The starting design was a 68-residue minibinder with three helices, and its target was an oxidoreductase.

Target sequence: MYFKKINLKNKYALVTGAGKGLGRACAIALAEAGAIIIGLSRTKSDLDKLEKDIKKAKSKLIKIHCDVMDYSDLSEKLKKVKFIDVLVNNAGTNLPEPFEKVKQQSMNYLVDLNLKSAFNVAQLVVKKMLKNKKRGGSIINMSSQLGHVGMSGRNVYNMTKFGIEGLTKGMGVELANRNIRVNTVAPTFVETPMVKKFFKNKKFKKLALDGIPMGKAAKESDVATAVCFLASDAAAMITGTSILIDGGWTAK

Starting design: MEDLPYIRSRRGFFNYFFSQVESFEDDDDVREELRYFRRAERHRHRFPRAVRTALEFYIAVLEEVLAS

Folding the sequences together gives this model.
């Protein structure tokens, strides 16, 4: 059989930043593919809402109310989790500022959240994966097209996403013989419900999408499906690399 | 006003606008952005004409989103 299905039955998938946006979308899609979801969020009510969607996907949610930037709390709460087969390292943000106006607080916060916390989560998860030798693992780090190209006004974010790409390559090489694969997904502008409201203005939409050769934003499902693929045995020989979901932005 | 982005060009404004819009979660974020830029509009004489046009456009888009 040459066609391998995307099947995550009996897999435990940890998603950071699971309460909103792409993290929520990835968690739901992984559940639809058969995974049990371990959802990590700073916001308890977001996890309660996510649980309803996971139940609709005929799976269950293990809720972890935690800030990924609090290493002690993160470490303690992950001890209670028996298995982690998949990690989606999604927690992160962007704070656009002109280069010469970048505040030290903004710079430190973006580095701490997008890069340092992602390293810390991955390290704790790898330690757990290695204790369950036969299960192996798949780690998907949320990157961006800005992990591959530059953009004005986003220099710290740009730096952190190139950093995530570097971390992914290093981990992918080092952990390959331990049956752990490590990859990124690197989306362009993602069409959320809020973005759809803005796109009703056709002039605004045209300006937003000018840099994307396909002429449209990525859907949350476009990203989430790639995450499910990388999480599955269908991606068994894929490690240390990036899947661009950018409509051709970085190829031009 | 002291925290207003130093933006000299139309492309610079669009890069900023997309980053903000990409981060919005609900109408409260849109309302906060609109309040900020209405205040900035009161000082529009401090901006180049191309920037003023982009500012007026963005405010109109924010208003449309809140009305929909």
């Amino acid at each position: 059989m040459y066609f391998k299905k995307i099947n995550l039955k009996n897999k435990y998938a940890l998603v950071t930043g699971a309460g909103k946006g792409l993290g929520r979308a990835c968690a739901i899609a992984l559940a639809e593919a058969g995974a049990i979801i371990i959802g990590l969020s700073r916001t308890k009510s977001d996890l309660d809402k996510l649980e309803k969607d996971i139940k609709k996907a005929k799976s269950k949610l293990i809720k972890i109310h935690c800030d990924v930037m609090d290493y002690s709390d993160l470490s303690e709460k992950l001890k209670k989790v028996k298995f982690i087969d998949v990690l989606v390292n999604n927690a992160g943000t962007n704070l656009p500022e002109p280069f010469e106006k970048v505040k030290q607080q903004s710079m430190n916060y973006l580095v701490d959240l997008n890069l340092k916390s992602a390293f810390n989560v991955a390290q704790l998860v790898v330690k757990k994966m290695l204790k369950n030798k036969k299960r192996g693992g798949s780690i998907i780090n949320m990157s961006s097209q800005l992990g591959h190209v530059g953009m004005s006004g986003r220099n710290v974010y740009n730096m952190t996403k190139f950093g995530i790409e570097g971390l992914t390559k290093g981990m992918g090489v080092e952990l390959a013989n331990r049956n752990i694969r490590v990859n990124t997904v690197a989306p362009t502008f993602v069409e959320t419900p809020m973005v759809k409201k803005f796109f009703k203005n056709k002039k605004f939409k045209k300006l937003a999408l000018d840099g994307i050769p396909m002429g449209k934003a990525a859907k949350e499902s476009d990203v989430a499906t790639a995450v499910c693929f990388l999480a599955s045995d269908a991606a068994a020989m894929i490690t240390g690399t990036s899947i661009l979901i950018d409509g051709g932005w970085t190829a031009k | 006003m002291e925290d207003l982005p130093y933006i000299r060009s139309r492309r610079g404004f669009f890069n900023y606008f997309f980053s903000q819009v990409e981060s919005f979660e609900d109408d409260d974020d849109v309302r906060e952005e609109l309040r900020y830029f209405r205040r900035a509009e009161r000082h529009r004489h401090r901006f180049p004409r191309a920037v003023r046009t982009a500012l007026e456009f963005y405010i109109a888009v924010l208003e449309e989103v809140l009305a929909s």

Nothing was measured in a lab: every structure and every effect described here was a computational prediction.

The binder sat against a hydrophobic surface formed largely by two short helical stretches of the target, carrying Met194, Val195, Phe198, Phe204, Leu207 and Ala208, with Phe189 in a nearby loop. The binder covered it with Phe14, Phe18 and Val21 from its first helix, Phe24 from the following loop, Val30 from the second helix, and Phe57, Val61, Leu62 and Val65 from the third. Around this patch, binder Glu22, Glu25 and Asp27 formed salt bridges with target Arg154, Lys20 and Lys197, respectively.

Each trial made substitutions in the parent, the best design up to that point, and was compared with it.

## Trial 1: positions 26 and 62

The predicted outcome of changing aspartate 26 to glutamine and leucine 62 to phenylalanine was a loss in engagement of the target. Loop position 26 only grazed target Met194 with either side chain. In the third helix, Phe62 lay against target Phe198 as the leucine had, while neighboring binder Val61 lost touch with target Asn201. The rigid ring may have fitted less comfortably than leucine, although the pair could not be separated. Neither was kept.

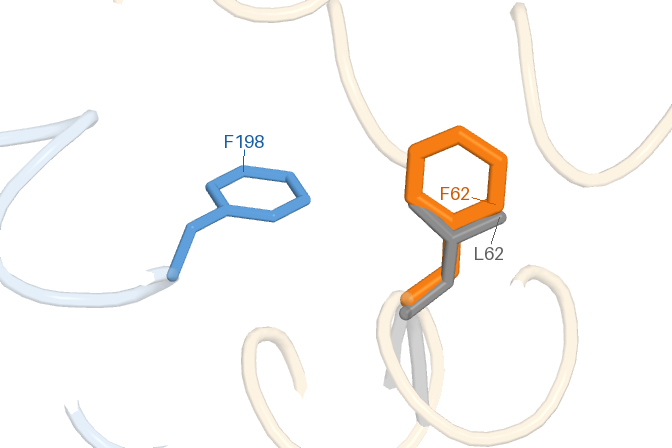
Leucine 62 to phenylalanine beside target Phe198, with the old side chain in gray, the new one in orange and the target in blue. Only one of the repeated predictions is pictured each time, with dashes for its possible hydrogen bonds; the text follows the consensus of the predictions, so the two can differ.

## Trial 2: position 62

The leucine 62 to tryptophan variant was assessed next, and its predicted binding was far weaker than the parent's. Leucine had rested against target Phe198, but with tryptophan the binder could not be placed reliably, so there were no new contacts to read. Together with the first trial, this suggested limited room for an aromatic ring here. Leu62 stayed.

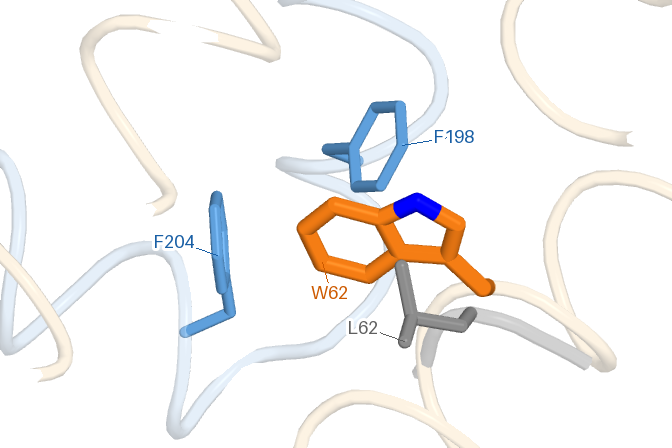
Leucine 62 to tryptophan, shown with target Phe198 and Phe204.

## Trial 3: position 18

For the phenylalanine 18 to methionine variant, predicted affinity held about steady. From the first helix, phenylalanine had reached target Phe189, Phe204, Leu207 and Ala208, and methionine kept all but Leu207. Binder Phe14 and Phe17 also picked up hydrophobic contacts. A long, flexible nonpolar side chain could apparently fill much the same space as the ring. With no advantage, it was not adopted.

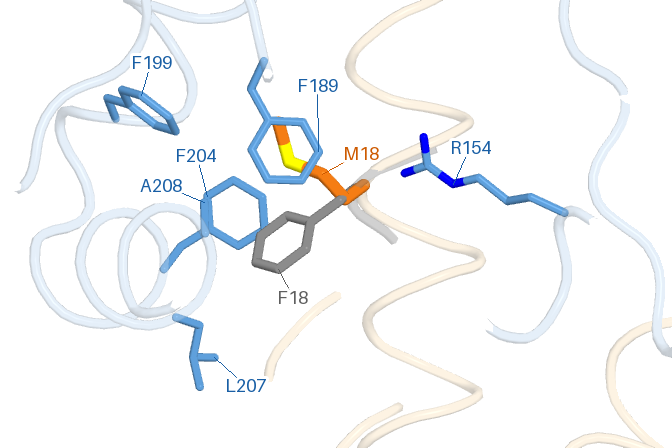
Phenylalanine 18 to methionine among target Arg154, Phe189, Phe199, Phe204, Leu207 and Ala208.

## Trial 4: position 24

Changing phenylalanine 24 to tryptophan looked like an improvement in the predictions. This loop residue lay against target Met194 and Phe198 both before and after, so the larger indole probably covered the same nonpolar surface more fully. Farther away, binder Arg11 gained a hydrogen bond to the backbone of target Leu207, and binder Phe14 reached target Phe204 and Ala208, though binder Phe18 and Phe57 each lost a contact. The Trp24 design became the parent.

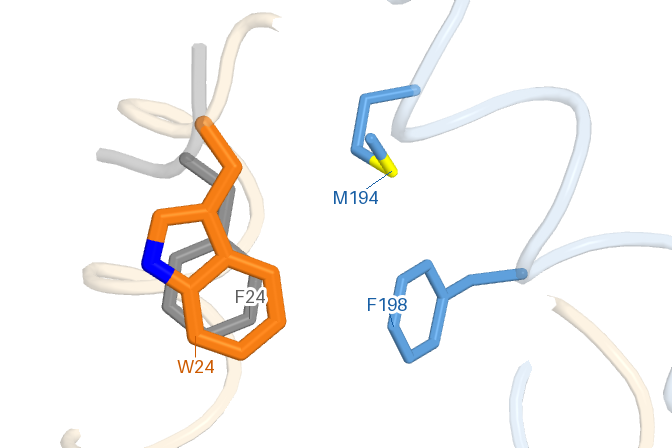
Phenylalanine 24 to tryptophan next to target Met194 and Phe198.

## Trial 5: position 25

With glutamate 25 changed to isoleucine, the interface was predicted to bind far worse. Isoleucine still touched target Lys20 from the binder's loop but could not reproduce glutamate's salt bridge. Binder Glu22 also lost its salt bridge to target Arg154, gaining a hydrogen bond to the backbone of target Val190. Losing both charge pairs plausibly outweighed the new contacts, and Glu25 was retained.

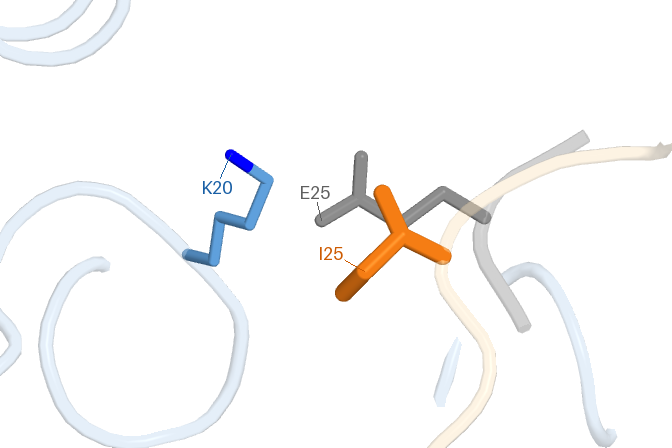
Glutamate 25 to isoleucine beside target Lys20.

## Trial 6: position 11

After the substitution of arginine 11 to proline, predicted affinity remained about that of the parent. Arginine had formed a salt bridge with target Asp210 and a hydrogen bond to the backbone of target Leu207, whereas proline made no consistent contact. Those bonds were perhaps exposed enough that water could replace them cheaply, and proline is often tolerated near the start of a helix, as here. The parent was unchanged.

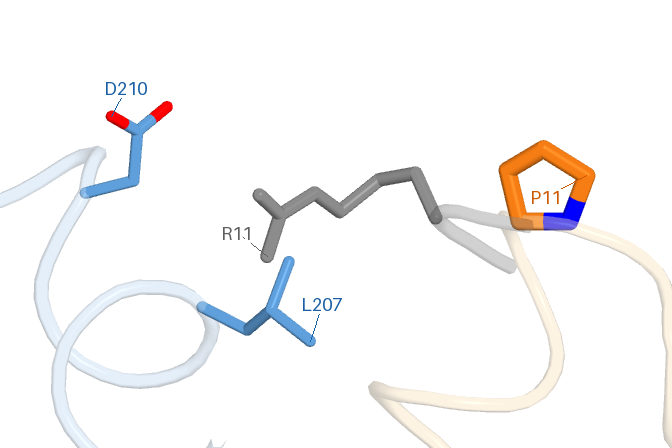
Arginine 11 to proline, shown with target Leu207 and Asp210.

## Trial 7: position 17

The computed outcome of phenylalanine 17 to histidine was a loss in target engagement. The phenyl ring, on the first helix, had lain against target Phe198 and Phe204, and histidine held on to neither. Binder Glu22 again gave up its salt bridge with target Arg154 and made backbone hydrogen bonds instead. A polar ring seemed a poor match for this aromatic surface, and Phe17 stayed.

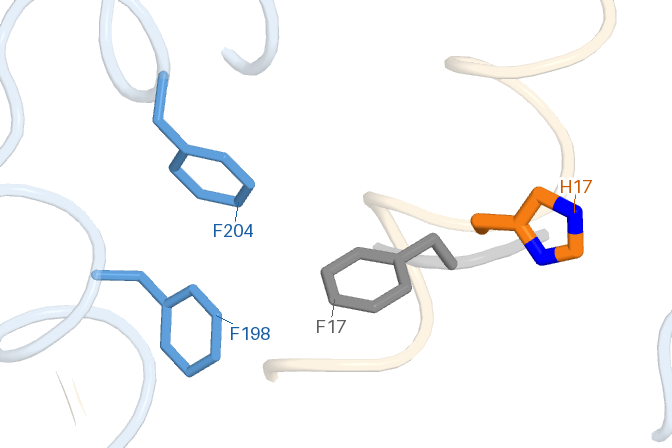
Phenylalanine 17 to histidine near target Phe198 and Phe204.

## Trial 8: positions 14 and 16

This variant combined phenylalanine 14 to histidine with tyrosine 16 to glutamate, and its modelled binding was much weaker than the parent's. His14 kept phenylalanine's contacts with target Phe204, Leu207 and Ala208 and added hydrogen bonds to the backbone of the latter two. Tyr16 had rested on target Pro96, while Glu16 only brushed target Pro98. The salt bridge from binder Glu22 to target Arg154 disappeared as well. The new hydrogen bonds apparently did not compensate for making the first helix more polar, but neither substitution could be singled out. Both were dropped.

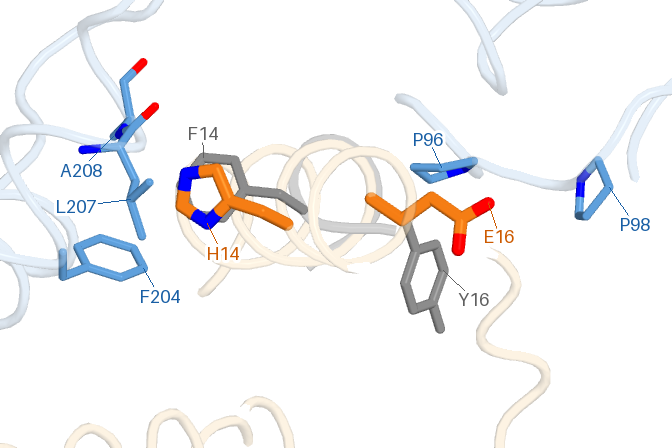
Phenylalanine 14 to histidine and tyrosine 16 to glutamate, with target Pro96, Pro98, Phe204, Leu207 and Ala208.

## Trial 9: positions 20 and 26

For the variant with glutamine 20 to isoleucine and aspartate 26 to valine, predicted affinity declined sharply. The original residues had made only glancing contact, Gln20 with target Pro96 and Asp26 with target Met194. The variant had no dependable bound arrangement, and the old contacts did not explain so large a drop. Two beta-branched, nonpolar side chains may have disturbed the end of the first helix and its loop. The pair was discarded.

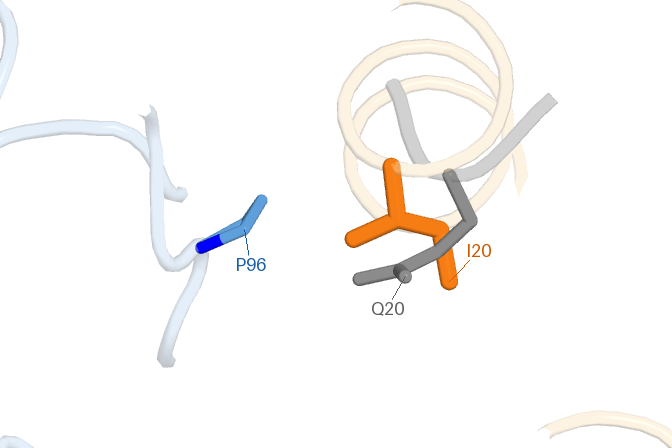
Glutamine 20 to isoleucine beside target Pro96.

## Trial 10: positions 14 and 25

Changing phenylalanine 14 to glutamate and glutamate 25 to glutamine looked like a large step backward in the predictions. Glu14 kept contact with target Leu207 but lost Phe204 and Ala208. Gln25 stayed against target Lys20 without the salt bridge, and binder Phe18 slipped off target Phe189 and Val195. A charge on the hydrophobic patch and a missing charge at the rim were both plausible costs, with their shares unknown. Neither was carried forward.

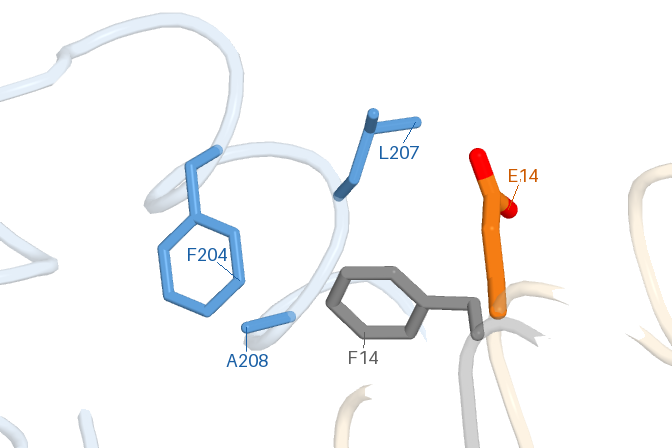
Phenylalanine 14 to glutamate, shown with target Phe204, Leu207 and Ala208.

## Trial 11: position 19

For the serine 19 to glycine variant, the interface was predicted to bind better. In the parent, serine had pressed against target Pro96, whereas glycine lay lightly against target Asn94, Pro96 and Arg154. Binder Pro5 and Tyr6 gained contacts with target Pro98 and Gly153, respectively. Glycine usually costs helix stability, but removing the side chain may have let the first helix settle closer to these target loops. Gly19 joined Trp24 in the parent.

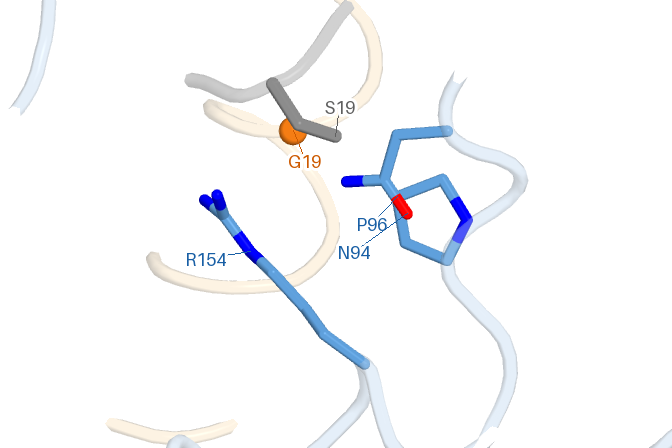
Serine 19 to glycine facing target Asn94, Pro96 and Arg154.

## Trial 12: positions 20 and 23

With glutamine 20 to histidine and serine 23 to glutamine, predicted affinity improved over the parent. Both original residues had only skimmed the target. His20 now lay against target Pro96 and hydrogen-bonded to its backbone, while Gln23 touched target Thr93 and Asn94 and hydrogen-bonded to Thr93. The previous trial's new contacts at binder Pro5 and Tyr6 were lost, but binder Tyr16 reached target Gly153. Polar side chains long enough to reach the target loop probably suited its available bonding groups. The credit belonged to the pair, and both entered the parent.

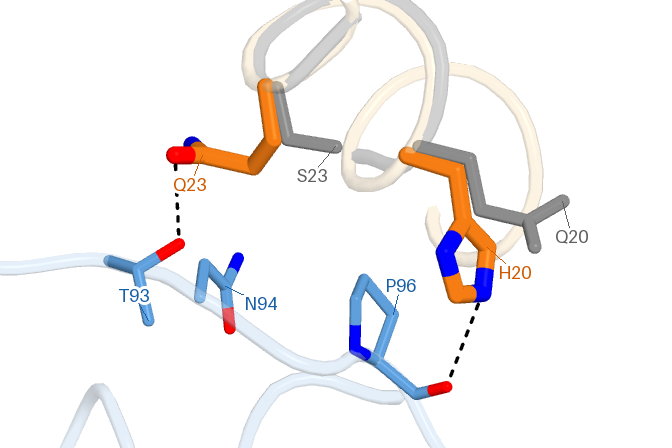
Serine 23 to glutamine and glutamine 20 to histidine, with target Thr93, Asn94 and Pro96.

## Trial 13: positions 22 and 57

The predicted outcome of glutamate 22 to tryptophan together with phenylalanine 57 to glutamine was a large loss of engagement. Glu22 had paired with target Arg154 and touched target Phe189, while Phe57 had covered target Lys203, Phe204 and Leu207 from the third helix. No trustworthy placement emerged for the variant. Replacing a charge partner with a bulky ring, or a hydrophobic contact with an amide, could each have been responsible. Neither was kept.

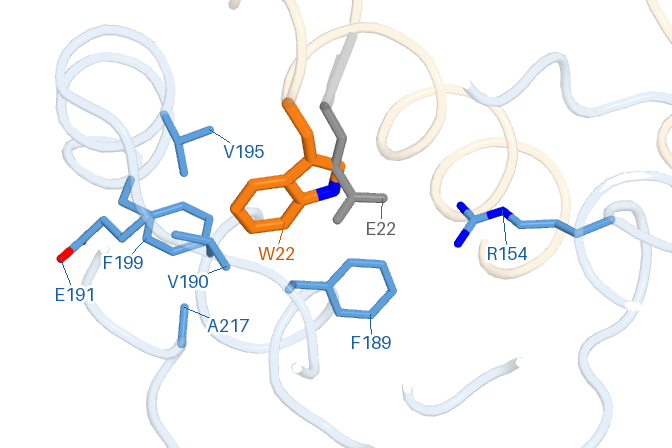
Glutamate 22 to tryptophan among target Arg154, Phe189, Val190, Glu191, Val195, Phe199 and Ala217.

## Trial 14: position 36

Modelled binding of the tyrosine 36 to glutamate variant was on par with the parent's. Neither side chain made lasting contact with the target from this position in the second helix, which probably explained why so different a residue mattered so little. Tyr36 remained.

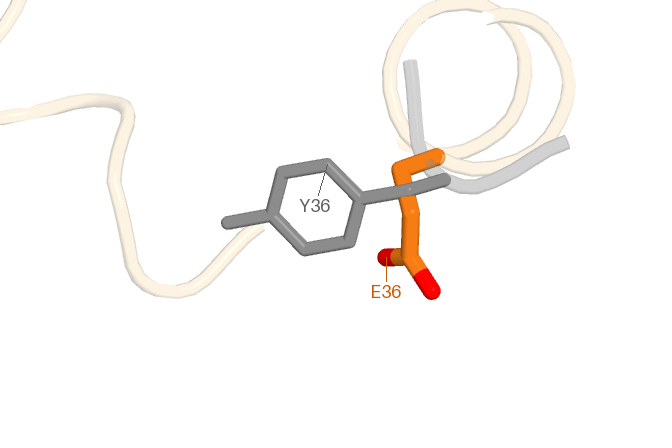
Tyrosine 36 to glutamate, with no target residue close enough to be drawn.

## Trial 15: position 17

For the phenylalanine 17 to tyrosine variant, computed affinity fell steeply. Although it added only a hydroxyl, tyrosine lost the contacts with target Phe198 and Phe204, and gains at binder Arg11, Val21 and Glu22 did not compensate. As with histidine, a polar group seemed unwelcome against these rings, and the hydroxyl may also have lacked room. Phe17 was retained.

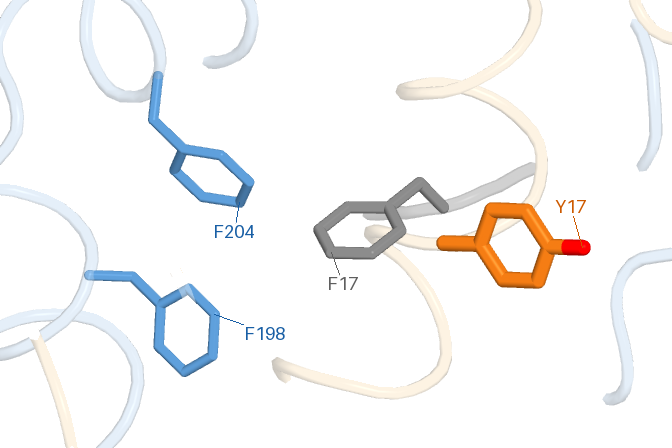
Phenylalanine 17 to tyrosine near target Phe198 and Phe204.

## Trial 16: position 26

Changing aspartate 26 to arginine looked like a wash in the predictions. Either residue only grazed target Met194, suggesting a largely exposed loop position that could accept either charge. Binder Arg11 regained its hydrogen bond to the backbone of target Leu207, and binder Glu25 its salt bridge with target Lys20, without evident benefit. The parent stayed as it was.

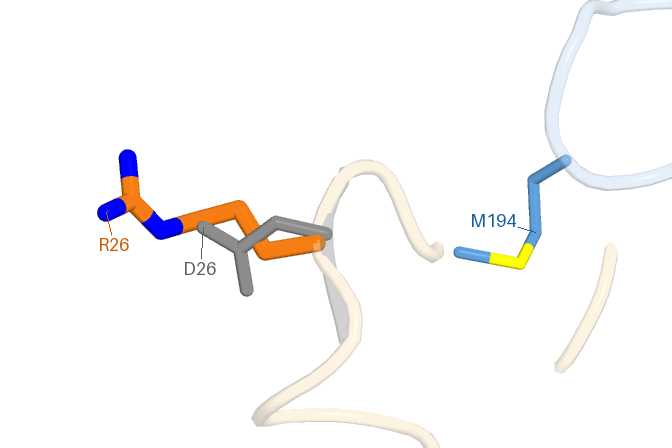
Aspartate 26 to arginine beside target Met194.

## The final design

The best design came from trial 12 and carried serine 19 to glycine, glutamine 20 to histidine, serine 23 to glutamine and phenylalanine 24 to tryptophan. It was predicted to bind far better than the starting design, with a confidently modelled interface.

Final design: MEDLPYIRSRRGFFNYFFGHVEQWEDDDDVREELRYFRRAERHRHRFPRAVRTALEFYIAVLEEVLAS

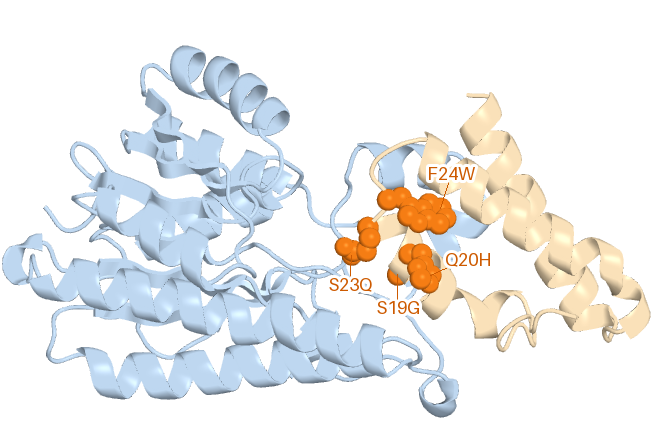
The whole final complex, with the target in pale blue, the binder in pale orange and the side chains that differ from the start as orange spheres.

## What the predictions favored

The predictions favored close, nonpolar coverage of the target surface around Phe198 and Phe204. Binder Phe14, Phe17, Phe18, Val21, Trp24, Val30, Phe57, Val61, Leu62 and Val65 carried this part of the interface. Position 24 benefited from tryptophan, position 18 accepted methionine, and position 17 preferred phenylalanine to either polar ring.

Toward the target loop from Thr93 to Pro96, they favored glycine at binder position 19 and the hydrogen-bonding pair His20 and Gln23. Designs keeping glutamate at binder positions 22 and 25, near target Arg154 and Lys20, fared better, although position 22 was never changed alone and the Lys20 salt bridge was absent from the final model. Binder positions 11, 26 and 36 each tolerated a very different residue without gain.

The clearest things to avoid were tryptophan at binder position 62, histidine or tyrosine at 17, and isoleucine at 25. Paired substitutions also argued, less directly, against phenylalanine at 62, polar residues at 14 and 57, glutamate at 16, tryptophan at 22, and beta-branched residues at 20 and 26.